User: How does a binder cover a site where hydrophobic loop residues sit beside exposed acids? The target is human Hikeshi, and the binder is a 97-residue minibinder.

Target: MFGCLVAGRLVQTAAQQVAEDKFVFDLPDYESINHVVVFMLGTIPFPEGMGGSVYFSYPDSNGMPVWQLLGFVTNGKPSAIFKISGLKSGEGSQHPFGAMNIVRTPSVAQIGISVELLDSMAQQTPVGNAAVSSVDSFTQFTQKMLDNFYNFASSFAVSQAQMTPSPSEMFIPANVVLKWYENFQRRLAQNPLFW

Starting binder: SDRERLILLAKWAAILLRKALRLARQGNTEEAKELIEKAILYLRRIEKLATTPEEEEIVEQAIEAAQEALQLLEQGKPDEVEEILREAIELLEELIQ

Predicted structure:
Amino acid sequence: MFGCLVAGRLVQTAAQQVAEDKFVFDLPDYESINHVVVFMLGTIPFPEGMGGSVYFSYPDSNGMPVWQLLGFVTNGKPSAIFKISGLKSGEGSQHPFGAMNIVRTPSVAQIGISVELLDSMAQQTPVGNAAVSSVDSFTQFTQKMLDNFYNFASSFAVSQAQMTPSPSEMFIPANVVLKWYENFQRRLAQNPLFW
Amino acid sequence: SDRERLILLAKWAAILLRKALRLARQGNTEEAKELIEKAILYLRRIEKLATTPEEEEIVEQAIEAAQEALQLLEQGKPDEVEEILREAIELLEELIQ
């Protein structure tokens, strides 16, 4: 259903389902994290009229979870980047994870996703300026994404002798993928903000 | 895979039915019916993906329960809808297992 990515870490795609409509990712060593990417995973989008409210939770000085609303993911905006570096000492937000809160190890934070009606989400206000990317974090994320994409796509490359045309299948020549990768990598190295 | 798609559809259907149950408790009958109708569309897609007699029986029972919930809402009997929706949700949880 959902994915969670921190620059320099493996992507998480196996959220812990804590209720029918609530999903959680653990973030070990959260104090070193500045940005988190949350995205829709899989081929089946939210039902019409629904979306996801995204929360960040960290343990306070007493080890009790403090939850903050970061923002939203929807079918119209299926991925978002959230800045969490400034949120590690803020006040809590109203949140739907109350009775399902579990005391965590002091160095572990959480990303919570609550599936909700869009009308309900429209009444919620995210904390501060959480939906921001920094140049350094974005550059690292983009590099890791490019490396991952290239390695994944090239693992499906086939020779011309192995290609079998199918009305339901499409193929990309491996050299097109490599050319895209090299061009994007070069542009990013020259100007991390060219996007 | 068909199994991964079945599980995703069942999870979405369970969320729709749980939200419909909440709306029915609030007296929001028309909105509850809309969500149950959407859930039935997901159950029909699950029915097409079911490959075992056990899966086919579970989804058939879930469809019947959801259709009964619609009838009870049409009859102005929202209190009886909660038990039927809970049964449908439990059937979907069996599909997810």
């Amino acid at each position: 259903m959902f994915g969670c990515l921190v620059a320099g870490r493996l992507v998480q795609t196996a959220a812990q389902q804590v209720a029918e409509d609530k999903f959680v990712f653990d973030l070990p060593d959260y104090e070193s994290i500045n940005h988190v990417v949350v995205f829709m995973l899989g081929t089946i989008p939210f039902p019409e009229g629904m979306g996801g409210s995204v929360y960040f939770s960290y343990p306070d000085s007493n080890g009790m979870p403090v939850w903050q609303l970061l923002g939203f993911v929807t079918n119209g905006k299926p991925s978002a980047i959230f800045k969490i570096s400034g949120l590690k000492s803020g006040e809590g937000s109203q949140h739907p994870f109350g009775a399902m809160n579990i005391v965590r190890t002091p160095s572990v934070a959480q990303i919570g996703i609550s599936v909700e009606l869009l009308d309900s989400m429209a009444q919620q206000t995210p904390v501060g300026n959480a939906a921001v990317s920094s140049v350094d974090s974005f550059t690292q994320f983009t590099q890791k994404m490019l490396d991952n994409f290239y390695n994944f796509a090239s693992s499906f490359a086939v020779s011309q002798a192995q290609m079998t045309p199918s009305p339901s299948e499409m193929f990309i020549p491996a050299n097109v993928v490599l050319k895209w990768y090299e061009n994007f990598q070069r542009r990013l190295a020259q100007n991390p903000l060219f996007w | 895979s068909d199994r991964e798609r079945l599980i995703l559809l069942a999870k979405w259907a369970a969320i729709l039915l749980r939200k419909a149950l909440r709306l029915a408790r609030q007296g929001n009958t028309e909105e509850a019916k809309e969500l149950i109708e959407k859930a039935i569309l997901y159950l029909r897609r699950i029915e097409k993906l079911a490959t075992t007699p056990e899966e086919e029986e579970i989804v058939e029972q879930a469809i019947e329960a959801a259709q009964e919930a619609l009838q009870l809402l049409e009859q102005g009997k929202p209190d009886e809808v909660e038990e039927i929706l809970r049964e449908a949700i439990e059937l979907l949880e069996e599909l997810i297992q």

Expert: Initially, binder helix 1 lays W12 against the target's I44–P47 loop, while its R18 and K19 pair with target E20 and D21. All structures and binding outcomes here are computed, not measured. Each variant is compared with the template, the best design so far.

User: Does the variant with L to F at position 8 and R to Q at 86 outperform the start? Binder L8 touches target I44; R86 has no steady partner.

Expert: No, it is predicted to underperform badly. No reliable bound arrangement emerges. The aromatic ring may be too bulky beside target I44, though neither substitution is isolated.

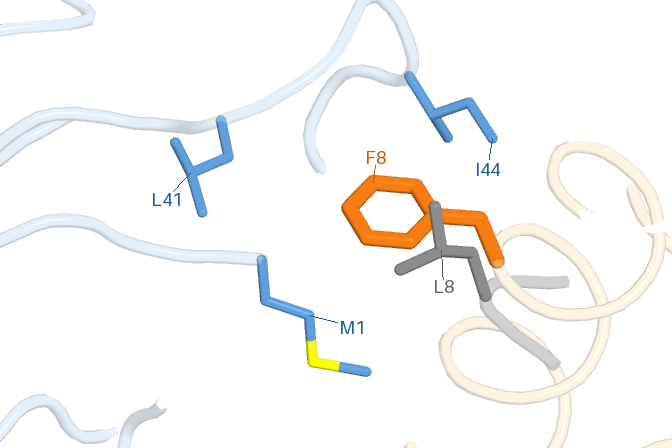
L to F at position 8 near target M1, L41 and I44, with the old side chain gray, the new orange and the target blue. Throughout, dashed lines are the polar contacts of just the one model drawn; some don't hold up in repeat predictions, and the text doesn't count them.

User: Does K to M at position 19, with R to Q at 86, give tighter binding? Binder K19 contacts target D21, M50 and the V115 backbone.

Expert: Yes, slightly tighter in the prediction, and this becomes the template. M19 rests against target L117, perhaps offsetting the lost salt bridge with hydrophobic contact. Q86 has no steady partner.

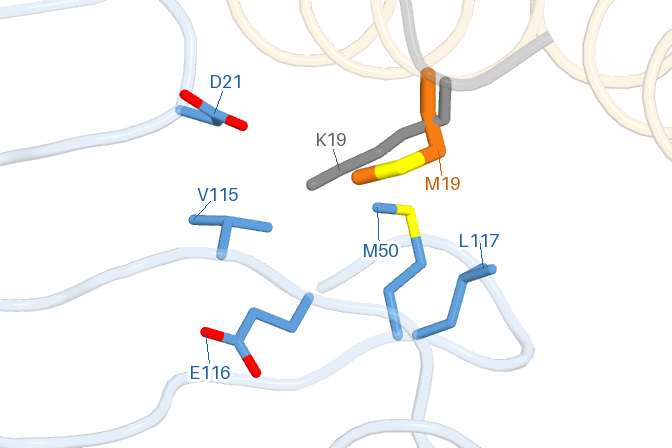
K to M at position 19, with target D21, M50 and L117.

User: What are L to A at position 9 and M to K at 19 likely to do? The old residues touch target I44 and L117, respectively.

Expert: Likely diminish binding, so the template stays. The binder's placement becomes uncertain; alanine may be too short to cover target I44.

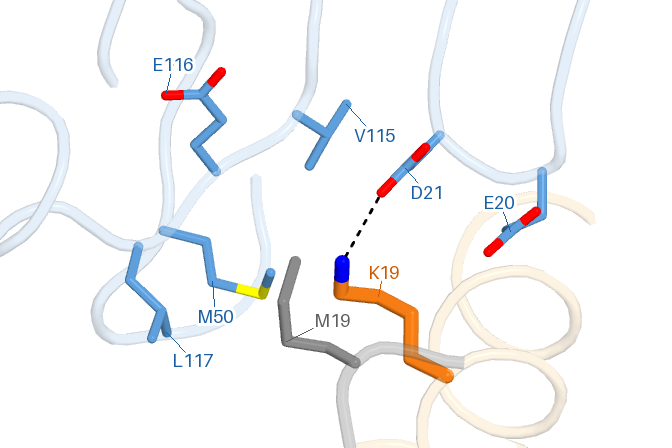
M to K at position 19, with target E20, D21 and L117.

User: Is binding preserved, improved or reduced following M to K at position 19, L to K at 41 and R to I at 45? Only M19 has a steady partner, target L117.

Expert: Reduced, by prediction. With no dependable model of the complex, contacts cannot explain why.

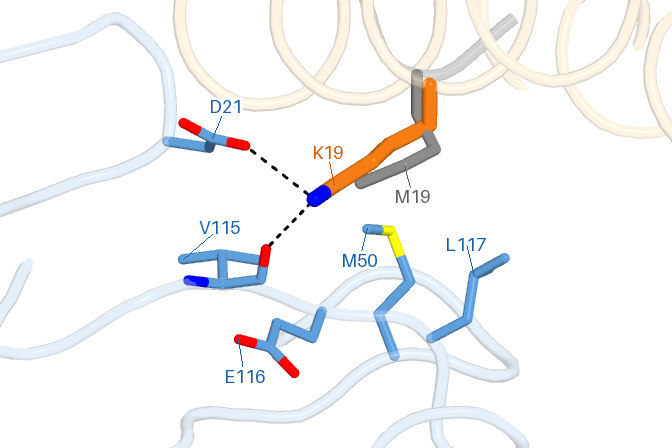
M to K at position 19, with target D21, V115 and L117.

User: Does L to M at position 16, with M to K at 19, outperform the template? Binder L16 lies against target P47, and M19 against target L117.

Expert: Yes, it is predicted to outperform, and both substitutions carry forward. M16 still touches target P47, while K19 regains target M50, the D21 salt bridge and the V115 backbone hydrogen bond. Lysine seems acceptable here, which casts suspicion on its earlier companions.

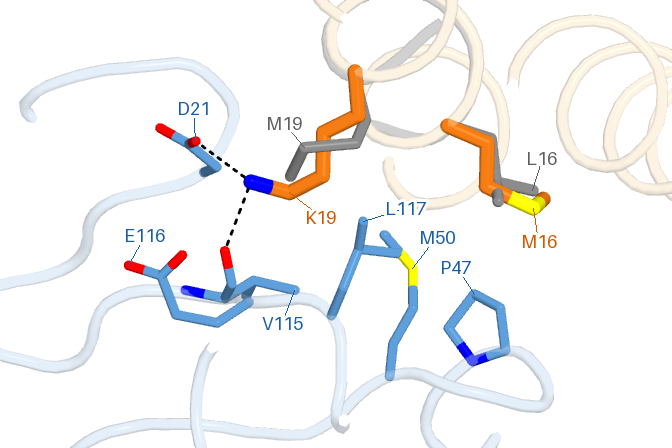
L to M at position 16 and M to K at 19, with target D21, P47 and M50.

User: Does M to L at position 16, with E to R at 31, tighten binding? M16 touches target P47; E31, on helix 2, lacks a steady partner.

Expert: No, modelled binding is about as tight, and the template stands. L16 reaches target P47 and M50, R31 pairs with target D119, and binder L23 settles against target L117, without a clear net benefit.

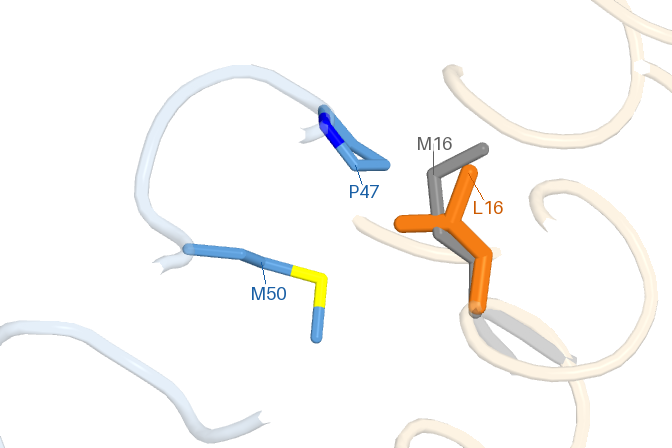
M to L at position 16, with target P47 and M50.

User: What are M to L at position 16 and L to F at 23 likely to do? M16 meets target P47, and L23 grazes target L117.

Expert: Likely diminish binding. L16 touches target P47 and M50, and F23 presses on target L117, but binder L35 loses that residue. Since L16 is tolerated in other variants, the ring probably disrupts neighboring packing.

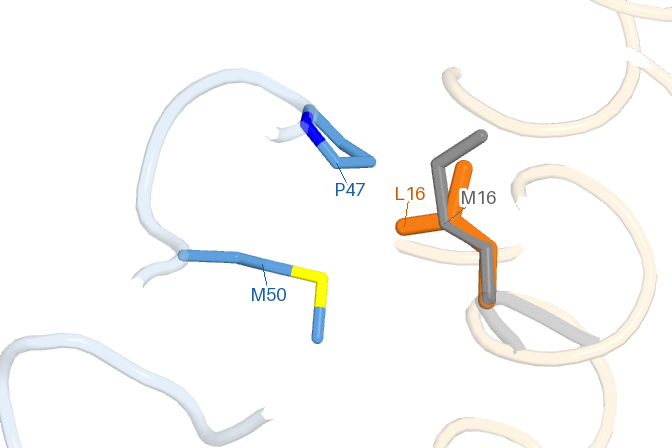
M to L at position 16, beside target P47 and M50.

User: How does binding fare following I to M at position 15 and M to L at 16? I15 sits against target E20, D21 and V115, and M16 against target P47.

Expert: Predicted binding is greatly reduced. No convincing complex forms, suggesting that flexible methionine cannot replace the compact, branched isoleucine at 15.

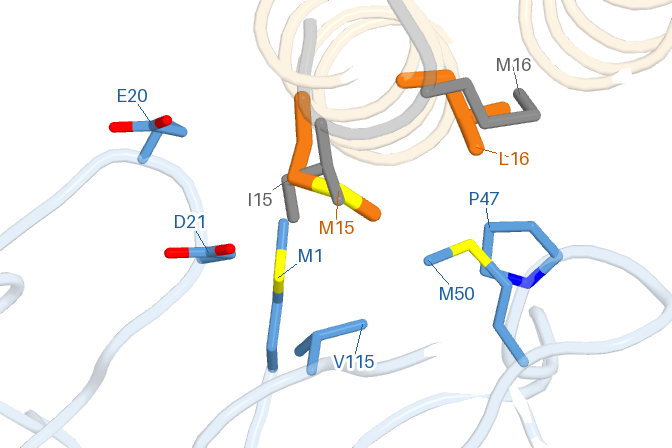
I to M at position 15 and M to L at 16, with target E20, D21, P47 and V115.

User: Does combining L to I at position 8, M to L at 16 and E to K at 93 outperform the template? L8 touches target M1 and I44, M16 touches target P47, and E93, on helix 4, lies near target E20.

Expert: Yes, by a large predicted margin, making it the template. K93 forms a salt bridge with target E20, I8 keeps target I44, and L16 spans target P47 and M50. Binder I15 gains target M50, and binder R5 gains target I44 as W12 loses it. Turning repulsion into attraction plausibly helps, but the substitutions share the credit.

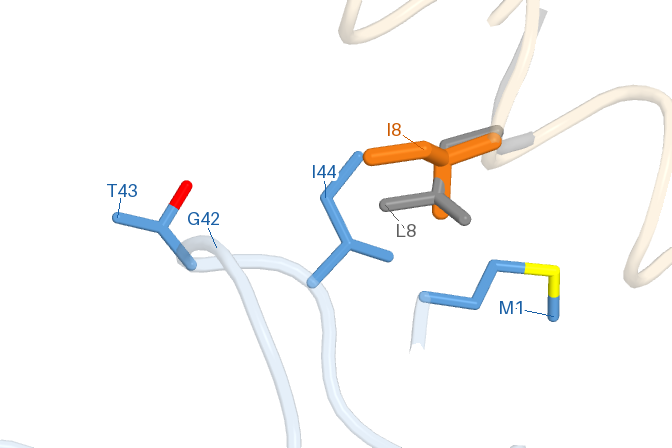
L to I at position 8, with target M1 and I44.

User: Does the variant with R to E at position 22, E to R at 31 and L to E at 41 bind more tightly? R22 pairs with target D21; the others have no steady partner.

Expert: Yes, more tightly as modelled, and all three are kept. R31 forms a salt bridge with target D119, and binder W12 regains its hydrogen bond to the target's I44 backbone. E41 stays unengaged, while E22 sits near the like-charged target D21. R31 also appears in an earlier neutral variant, so the contacts explain this only partly.

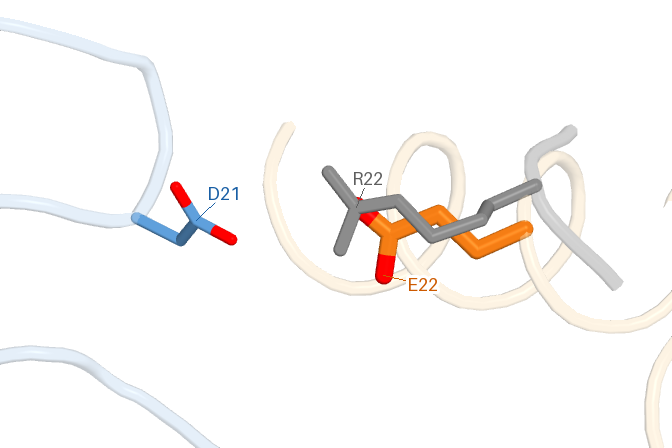
R to E at position 22, with target D21.

User: What are L to A at position 9, Q to R at 86 and E to K at 90 likely to do? L9 touches target I44, Q86 is unengaged, and E90 lies near target E20.

Expert: Likely diminish binding. None of the new residues holds a target contact. Binder R5 loses target I44, while W12 leans onto it but loses that backbone hydrogen bond and target M40. Both variants containing A9 fall behind, suggesting that leucine supports this edge.

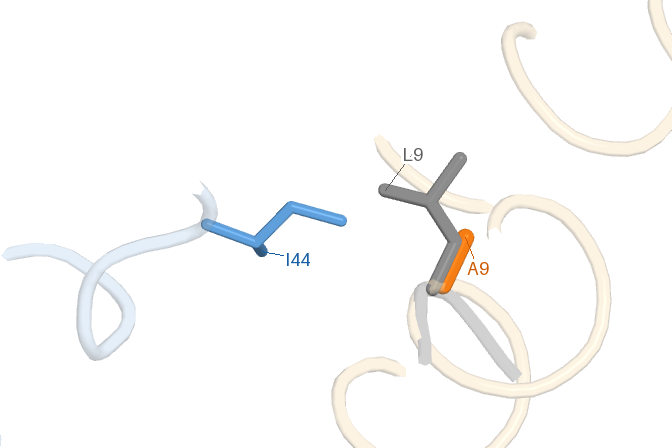
L to A at position 9, with target I44.

User: Is binding preserved, improved or reduced following E to Q at position 22, where the acid neighbors target D21?

Expert: Preserved, in the prediction, so the template keeps E22. Q22 has no lasting contact, suggesting that the repulsion costs little.

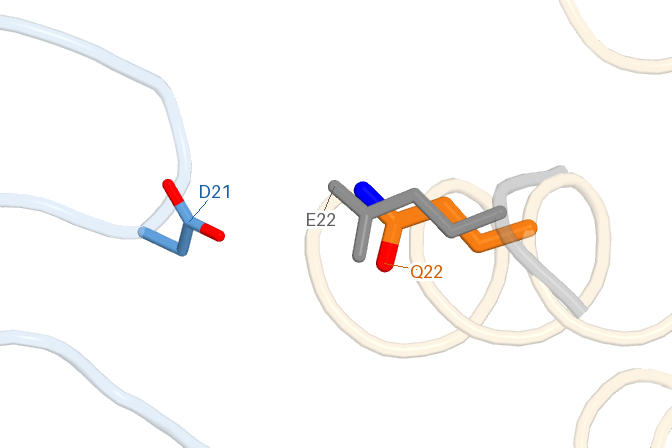
E to Q at position 22, with target D21.

User: Does R to A at position 5, with E to Y at 34, outperform the template? R5 touches target I44; E34 lacks a steady partner.

Expert: No, they are predicted to perform alike, and neither substitution is kept. Y34 hydrogen-bonds to target E48, but A5 only brushes target I44 and binder W12 loses its hydrogen bond there. Gains and losses may cancel.

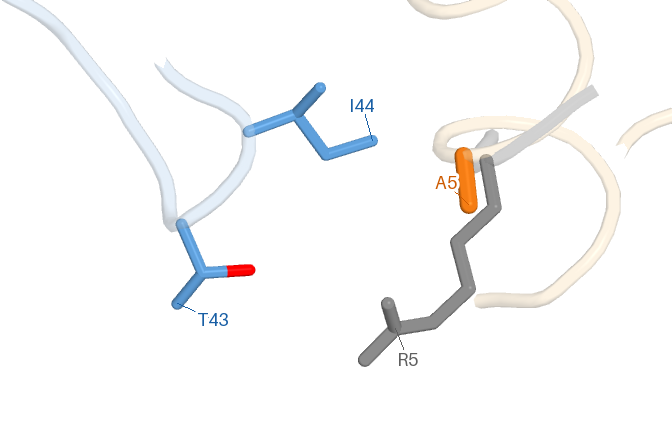
R to A at position 5, with target T43 and I44.

User: Does I to Y at position 96 tighten binding? I96, on helix 4, makes no consistent target contact.

Expert: Yes, slightly, as computed, and it is kept. Y96 skims target Q17 and E20, perhaps suiting that polar rim, though such light contact explains little.

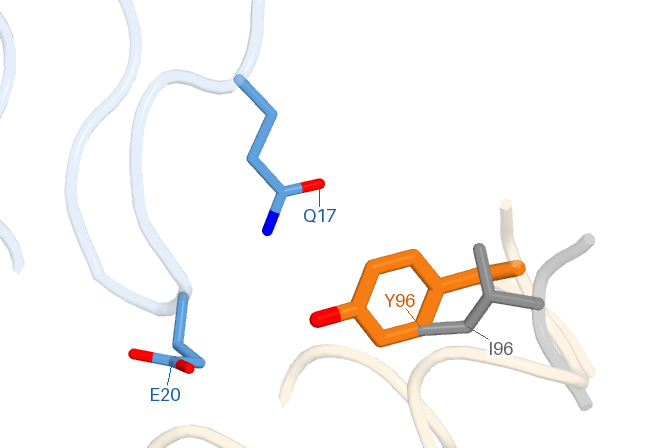
I to Y at position 96, with target Q17 and E20.

User: Which design is best overall, and what does this target want?

Expert: This last template, predicted to bind far better than the start: SDRERLIILAKWAAILLRKALELARQGNTERAKELIEKAIEYLRRIEKLATTPEEEEIVEQAIEAAQEALQLLEQGKPDEVEEILQEAIELLKELYQ

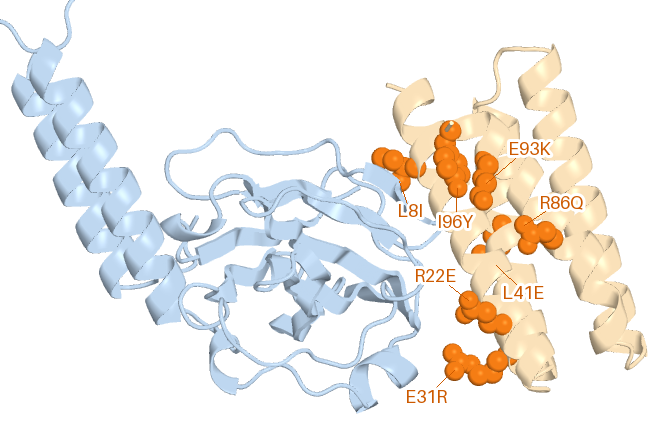
The final complex, with the target pale blue, the binder pale orange and side chains that differ from the start as orange spheres.

The predictions favor a hydrophobic face on binder helix 1: W12 against the target's I44–P47 loop, aliphatic I8 and L9 over target I44, branched I15 by target V115, and leucine or methionine at 16 on target P47. Around it, they favor positive binder side chains facing target acids: R18 and K93 at E20, K19 at D21, and R31 at D119. Methionine also serves at binder position 19, and position 22 accepts an acid or an amide.

They disfavor variants carrying phenylalanine at 8 or 23, alanine at 9 or methionine at 15, and suggest avoiding an acid at 93, although each of these warnings rests on combined substitutions.